Side-chain swaps in a minibinder against a Flavobacterium SRPBCC protein

The target is an SRPBCC domain-containing protein from Flavobacterium. The site of interest spans helices, strands and loops, and mixes nonpolar side chains with acidic ones.

Target sequence: MNHLPIKIDKDYTNRQISIISEFNAPKDKIWNAFTNPEITDKWWAPKPYQAITKKANFKDGGQWLYYMLSPEGEKHWCFAEFKNIRPMESYEASDAFCDENGKVNTDFPRMNWTNSFHEENGITKVTNEIIFSQEEDMKQILEMGFEEGYSAGLNQLNDLLNQ

Starting design, an 83-residue minibinder: SVEEATARMLRDLNEILERAKGFPDLYARVQKFKDAIQEKASSGAFDRLAEKNPKKWRAIAETQMFAIAAVLQELEKAEEAAQ

In silico complex, binder last:
């Protein structure tokens, strides 16, 4: 089983989290794993939690509406809104906690992602750059365990790719 | 309740820390995460949040439990690899 290199850099001054992960897989597989909810649902949530997509439209201005299902059956709704999609290269996503109809929960920060995909020598490097409006929003997300949750998801994707 | 949720989270993290003693990088990360939760609990920050905005408190607590599940998964992978 291949180890997944993950590097996380936190820059509080610029309110940015940068995550670099390197997958031993072609870029089209990795792109598909991030942009096709049939695959994303399999890895996005650390077990025993499950990601379940309600609707997805991966295009500029499109949305991915989904929930994280707890083992007790509780649903925690989220969405992402996509823009500046450059197929197989990069896209931006603005995510939020929400209700089942996609109404933003303004009690929580938005996370503004730029996801980039570069393949070299059979290795696909994924760069996730996440920018926050306020330093305190970044601190809140980190205190909620974002690093741990997202790293677990990336490792689950790596396991899925090596089946 | 805040007390029950916090006690559960800290209990789980303490168990993970005991098992993580052979994995220094993981141990350090989990210790830092536990310390942050303990600080919020001890200062009354969680109690004040739960009173002001119980829905937000529940979402934060569930997200932290989510993260604890993720850490346990990482520990189990580390233990399996060390066999």
């Amino acid at each position: 089983m291949n180890h997944l290199p993950i590097k996380i850099d936190k820059d509080y001054t610029n309110r940015q989290i940068s995550i670099i992960s390197e997958f031993n897989a072609p870029k089209d597989k990795i792109w598909n794993a991030f942009t096709n909810p049939e695959i994303t649902d399999k890895w996005w949530a650390p077990k025993p939690y499950q990601a379940i997509t309600k609707k997805a439209n991966f295009k500029d201005g499109g949305q991915w509406l989904y929930y994280m299902l707890s083992p007790e059956g509780e649903k925690h709704w989220c969405f992402a809104e996509f823009k500046n999609i450059r197929p197989m290269e990069s896209y931006e996503a603005s995510d939020a906690f929400c209700d089942e109809n996609g109404k933003v929960n303004t009690d929580f920060p938005r996370m503004n992602w730029t996801n980039s995909f570069h393949e070299e020598n059979g290795i696909t490097k994924v760069t996730n750059e996440i920018i926050f409006s306020q330093e305190e929003d970044m601190k809140q997300i980190l205190e909620m365990g974002f690093e741990e949750g997202y790293s677990a998801g990336l490792n689950q994707l790596n396991d899925l790719l090596n089946q | 309740s805040v007390e029950e949720a916090t006690a559960r989270m800290l209990r789980d993290l303490n168990e993970i820390l005991e098992r993580a003693k052979g994995f220094p990088d993981l141990y350090a990360r989990v210790q830092k995460f536990k310390d942050a939760i303990q600080e919020k609990a001890s200062s009354g920050a969680f109690d004040r949040l739960a009173e002001k905005n119980p829905k937000k408190w529940r979402a934060i607590a569930e997200t932290q439990m989510f993260a604890i599940a993720a850490v346990l998964q990482e520990l189990e992978k580390a233990e399996e690899a060390a066999q």

The binder meets the site mainly through its fourth helix, which runs past target residues F108, M144, Y49 and D159. All structures and outcomes here come from computation, with nothing measured in an assay. Each round edits the best design so far and is compared with it.

Round 1. What happens with I60L, in the binder's fourth helix? Prediction: Modelled affinity decreases sharply. Binder I60 rests against the target's F108 and M144, whereas the leucine variant cannot be placed on the target with confidence. The two side chains are equal in size and both nonpolar, so the position of the branch may be what matters. I60 stays.

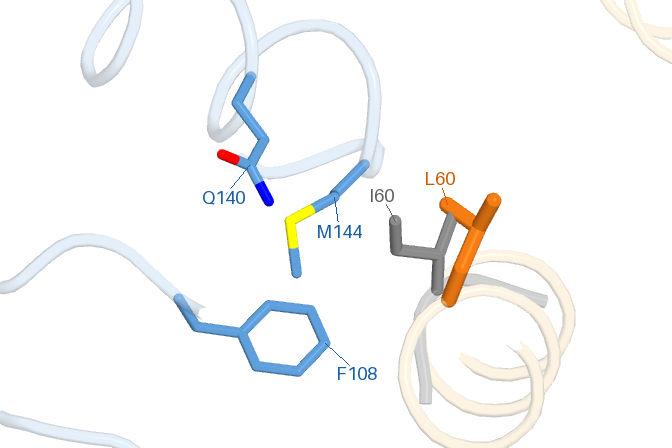
I60L beside target F108, Q140 and M144, with the old side chain in gray, the new one in orange and target residues in blue. The close-ups each come from a single predicted structure, whose polar contacts are dashed; the text follows the consensus of the predictions, so the two can differ.

Round 2. How does the binder fare with K56R/A59K, early in the same helix? Prediction: The pair decreases predicted affinity and is dropped. Binder K56 hydrogen-bonds to the backbone of target D107 and lies along D107 and F108, while binder A59 also meets F108. The variant's pose is uncertain. A long lysine might crowd the space that alanine occupies, but neither swap is tested alone.

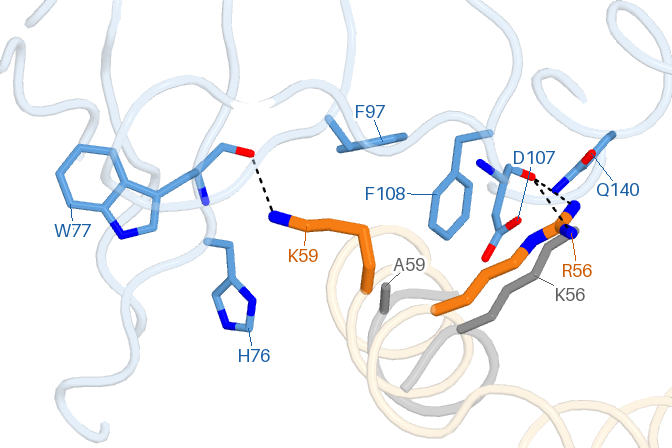
K56R/A59K with target H76, W77, F97, D107, F108 and Q140.

Round 3. What does V71H do, farther along the helix? Prediction: Computed affinity decreases, so valine remains. Binder V71 sits against target E148. No reliable pose emerges with histidine, leaving only the inference that a larger, more polar ring fits there less well than a compact nonpolar group.

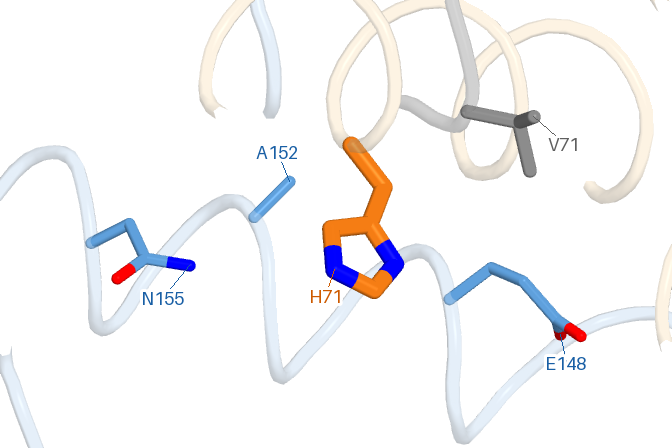
V71H, laid onto the earlier design's pose, with target E148, A152 and N155.

Round 4. What follows from Q64L/A70S, both in the fourth helix? Prediction: Expected affinity is about the same, and the swaps are not kept. Binder L64 still touches target M144 but cannot make glutamine's hydrogen bond to the E143 backbone. Binder S70 meets target P46 and E148 as alanine does, while binder F33 loses contact with target G145. The hydrogen bond seems dispensable, unless the swaps offset each other.

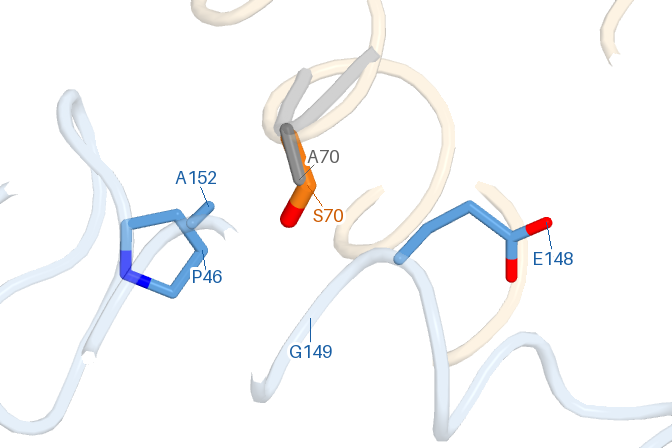
A70S with target P46, E148, G149 and A152.

Round 5. What comes of K77R, toward the end of that helix? Prediction: Modelled affinity increases, making this the best design so far. Arginine keeps lysine's salt bridge to target D159 and also touches N155, plausibly because its broad charged group covers more surface. Elsewhere, binder E62 gains contact with target Y49, and binder Q73 with target A152. Binder I60 and Q64 part from target M144, and binder F33 from target G145.

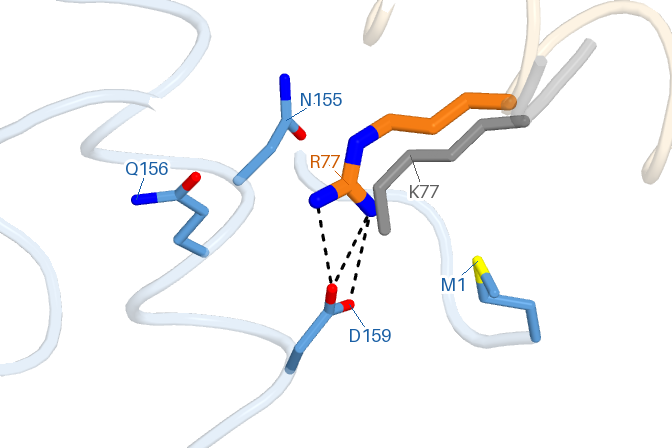
K77R with target M1, N155, Q156 and D159.

Round 6. How does R77V compare? Prediction: There is a large decrease in predicted affinity. Short, uncharged valine loses both the salt bridge to target D159 and the contact with N155, finding no lasting partner. A salt bridge between binder R8, in the first helix, and target E72 also disappears. Contacts with target M144 and G145 return but apparently cannot compensate, and R77 is retained.

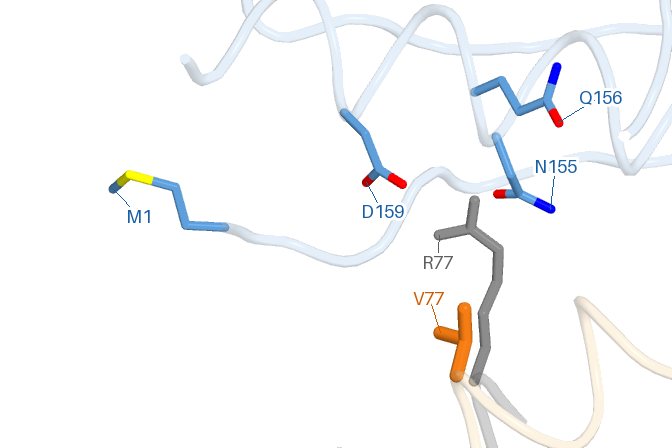
R77V with target M1, N155, Q156 and D159.

Round 7. What about an aromatic side chain there, R77W? Prediction: Computed affinity decreases, and arginine again stays. Tryptophan only grazes target M1, N2 and D159, in place of arginine's salt bridge and its contact with N155. Bulk alone seems a poor substitute for a positive charge facing this acidic part of the target.

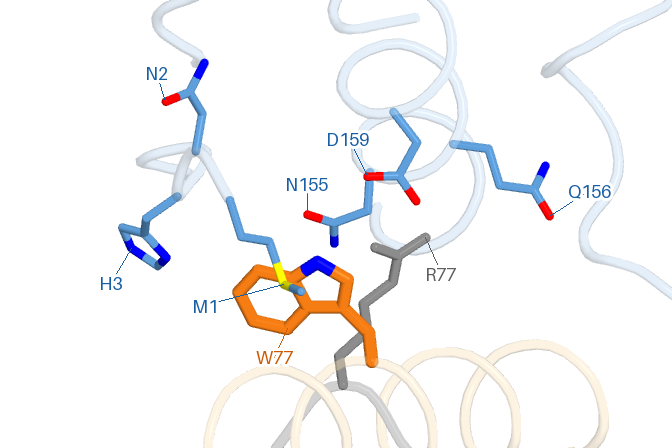
R77W with target M1, N2, H3, N155, Q156 and D159.

Round 8. What is the effect of T63F/F66W, in the middle of the fourth helix? Prediction: Expected affinity increases greatly, and both swaps join K77R in the best design so far. Binder T63 touches only target M144, whereas F63 also reaches F97 and F146, a nonpolar cluster that should suit an aromatic ring. At binder position 66, tryptophan keeps target P46 and Y49 but trades A45 and M68 for G149. This round alone cannot divide the credit between the swaps.

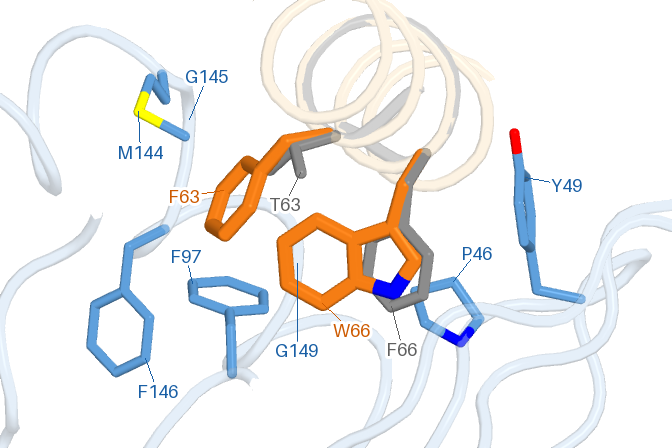
T63F/F66W with target P46, Y49, F97, M144, G145, F146 and G149.

Round 9. How does this design respond to R77N? Prediction: Its modelled affinity decreases steeply, so the swap is set aside. Asparagine is polar but short and neutral, and it holds on to neither D159 nor N155 of the target. Among other shifts, binder R8 loses its salt bridge to target E72. Alongside lysine, valine and tryptophan, this suggests that position 77 needs both reach and positive charge.

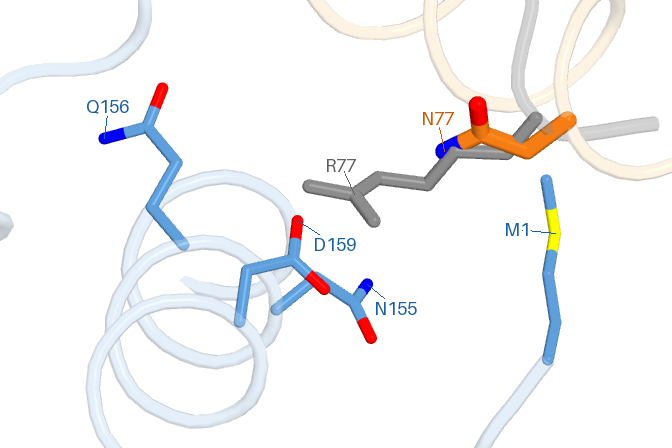
R77N with target M1, N155, Q156 and D159.

Round 10. What if F63Y adds a hydroxyl to the binder's ring? Prediction: Computed affinity is essentially unchanged, and F63 is kept. Tyrosine preserves the contacts with target F97, M144 and F146 and adds G145, while binder Q64 regains target M144. The shared aromatic ring probably does the work, with the hydroxyl merely tolerated.

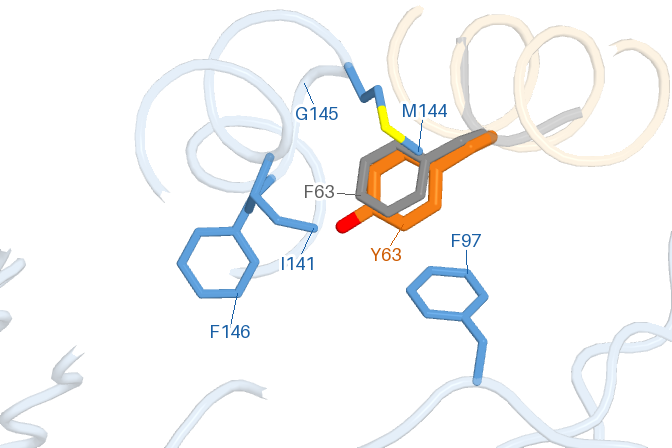
F63Y with target F97, I141, M144, G145 and F146.

Round 11. Where does Q73V, a helical turn before R77, leave the binder? Prediction: A large decrease in expected affinity follows, and glutamine stays. Binder Q73 lies against target A152 and Q156 and hydrogen-bonds to the latter. Valine, shorter and without an amide, makes no persistent contact. The binder also loses its links from R8 to target E72, F63 to target F146 and A70 to target P46, so the cost may extend beyond the hydrogen bond.

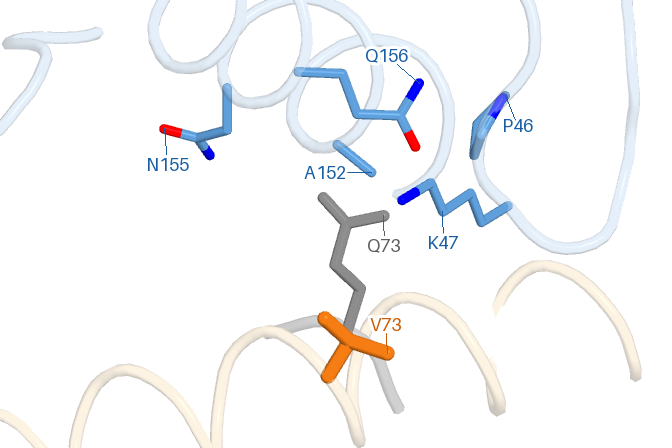
Q73V with target P46, K47, A152, N155 and Q156.

Round 12. What does F63M bring? Prediction: It decreases predicted affinity and is not carried forward. Methionine still meets target F97 and M144 but misses F146, and binder W66 shifts from target G149 to M68. A flexible nonpolar chain appears to fill this space less fully than a flat ring.

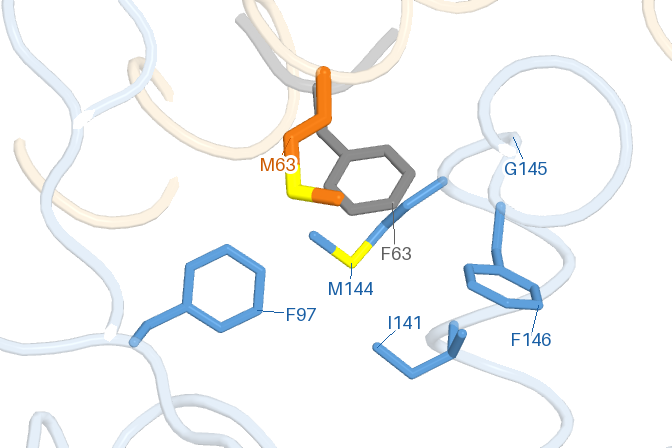
F63M with target F97, I141, M144, G145 and F146.

Round 13. What happens with Q38E, in the binder's second helix? Prediction: Modelled affinity holds about level. Neither glutamine nor glutamate keeps any regular contact with the target, which probably explains why the added negative charge matters so little. The best design so far retains Q38.

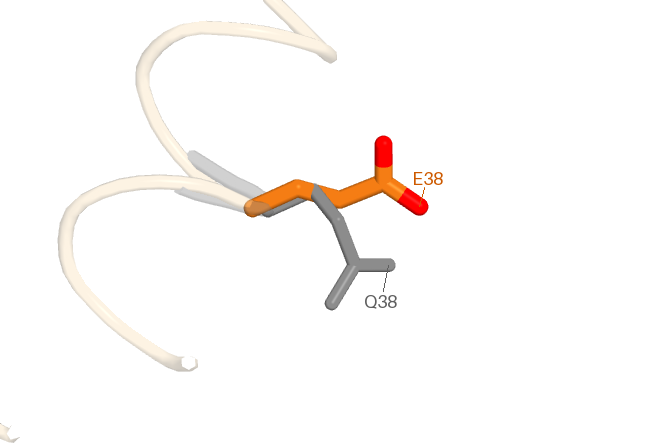
Q38E, with no target residue close enough to be drawn.

Round 14. Back in the fourth helix, how does K56N/E62T perform? Prediction: Computed affinity decreases markedly, and neither swap is kept. Binder N56 hydrogen-bonds to target N105 and D107 and still touches F108, but no longer lies along D107 as lysine does. Binder T62 gains a hydrogen bond to target H76 while giving up glutamate's hydrogen bond and packing with Y49. Binder F63 also loses target F146. The new hydrogen bonds apparently do not repay these losses, though the cost cannot be assigned to either swap.

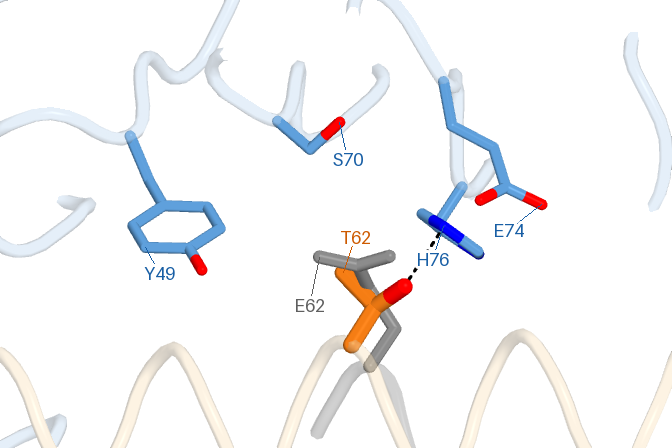
E62T with target Y49, S70, E74 and H76.

Round 15. What results from W66F, which restores the starting residue? Prediction: Expected affinity decreases, so W66 remains. Phenylalanine keeps target P46, Y49 and G149 and adds A45 and M68, while binder F63 moves from target F146 to H76. Tryptophan therefore seems to contribute in round 8, but the contacts do not show why it outranks phenylalanine.

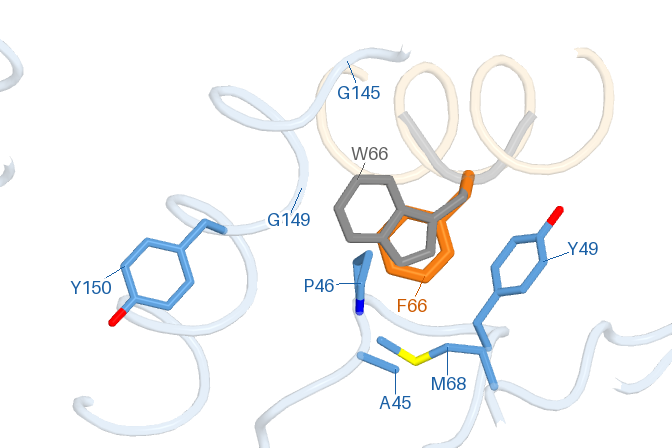
W66F with target A45, P46, Y49, M68, G145, G149 and Y150.

Round 16. How does the design fare with F63A? Prediction: The swap greatly decreases modelled affinity and is discarded. Alanine touches target M144 but falls short of F97 and F146, and binder W66 exchanges target G149 for M68. With tyrosine level, methionine lower and alanine far lower, position 63 appears to reward a side chain that spans the whole nonpolar cluster.

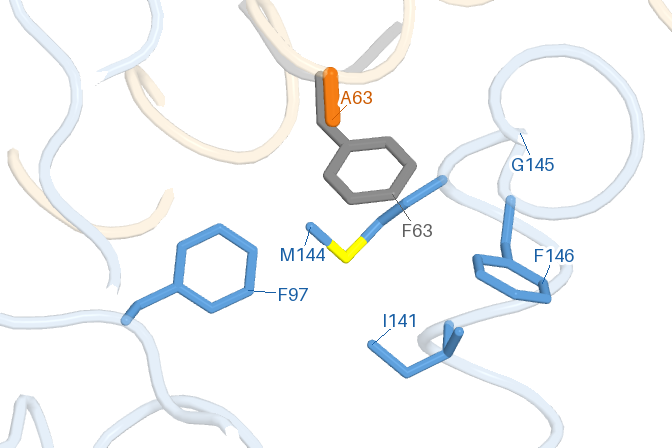
F63A with target F97, I141, M144, G145 and F146.

Round 17. What is the outcome of E62V? Prediction: Computed affinity decreases, and glutamate stays. Valine remains against target H76 but loses the hydrogen bond and packing with Y49. The swap also removes a negative charge near target E72, so the link to Y49 seems worth more than relief from that repulsion.

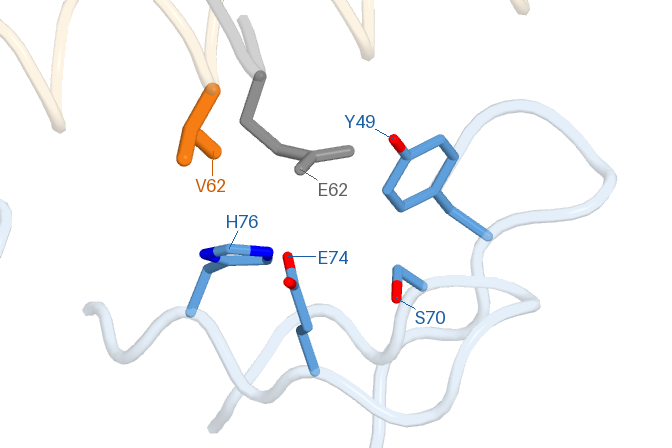
E62V with target Y49, S70, E74 and H76.

Round 18. What does W66M do? Prediction: Modelled affinity increases, and the swap is carried forward. Methionine keeps target P46 and Y49 and meets M68 in place of G149. Binder F63 trades target F146 for H76, and binder Q64 regains target M144 and its hydrogen bond to the E143 backbone. Those neighbouring shifts also accompany W66F, so they do not explain the gain. A flexible chain may simply settle here more easily than either ring.

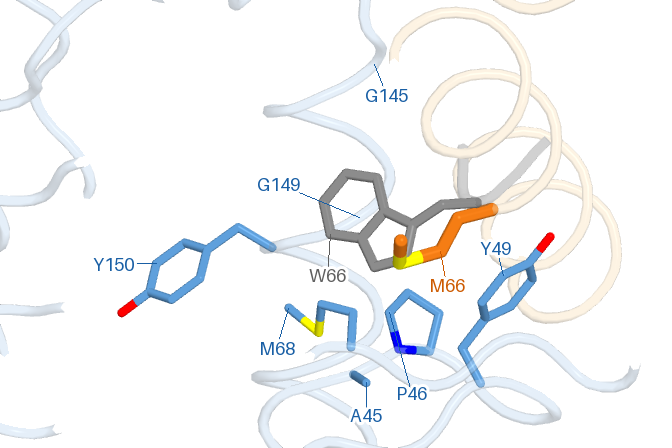
W66M with target A45, P46, Y49, M68, G145, G149 and Y150.

The best design overall carries T63F/F66M/K77R relative to the start. Its predicted affinity is far higher, and its interface is modelled with confidence.

Final sequence: SVEEATARMLRDLNEILERAKGFPDLYARVQKFKDAIQEKASSGAFDRLAEKNPKKWRAIAEFQMMAIAAVLQELERAEEAAQ

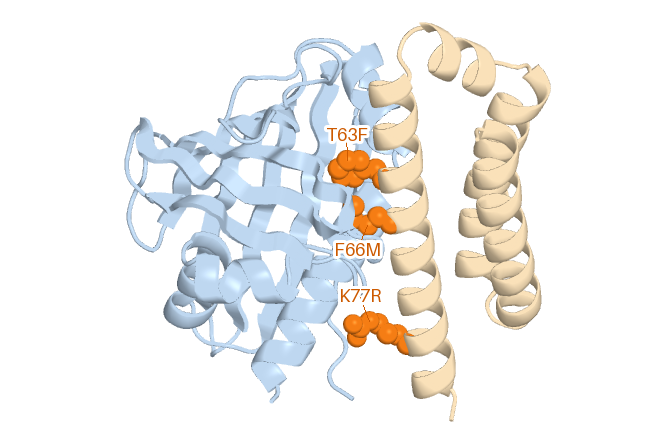
The whole final complex, with the target in pale blue, the binder in pale orange and the side chains that differ from the start as orange spheres.

The predictions favor a binder whose fourth helix has a nonpolar centre with long polar side chains around it. Binder position 63 does best with phenylalanine or tyrosine against target F97 and M144. Position 66 prefers methionine, then tryptophan, then phenylalanine, beside target P46 and Y49. Around that centre, the favored binder residues are R77 for its salt bridge to target D159, Q73 for its hydrogen bond to target Q156, and E62 for its hydrogen bond to target Y49.

The predictions weigh against a small side chain at binder position 63, a neutral one at 77, and valine at 62 or 73. They also favor keeping binder I60 and V71, although the alternatives give uncertain poses, and K56 and A59, although these are changed only in paired swaps. Extra contacts alone are an unreliable guide to predicted affinity at this site.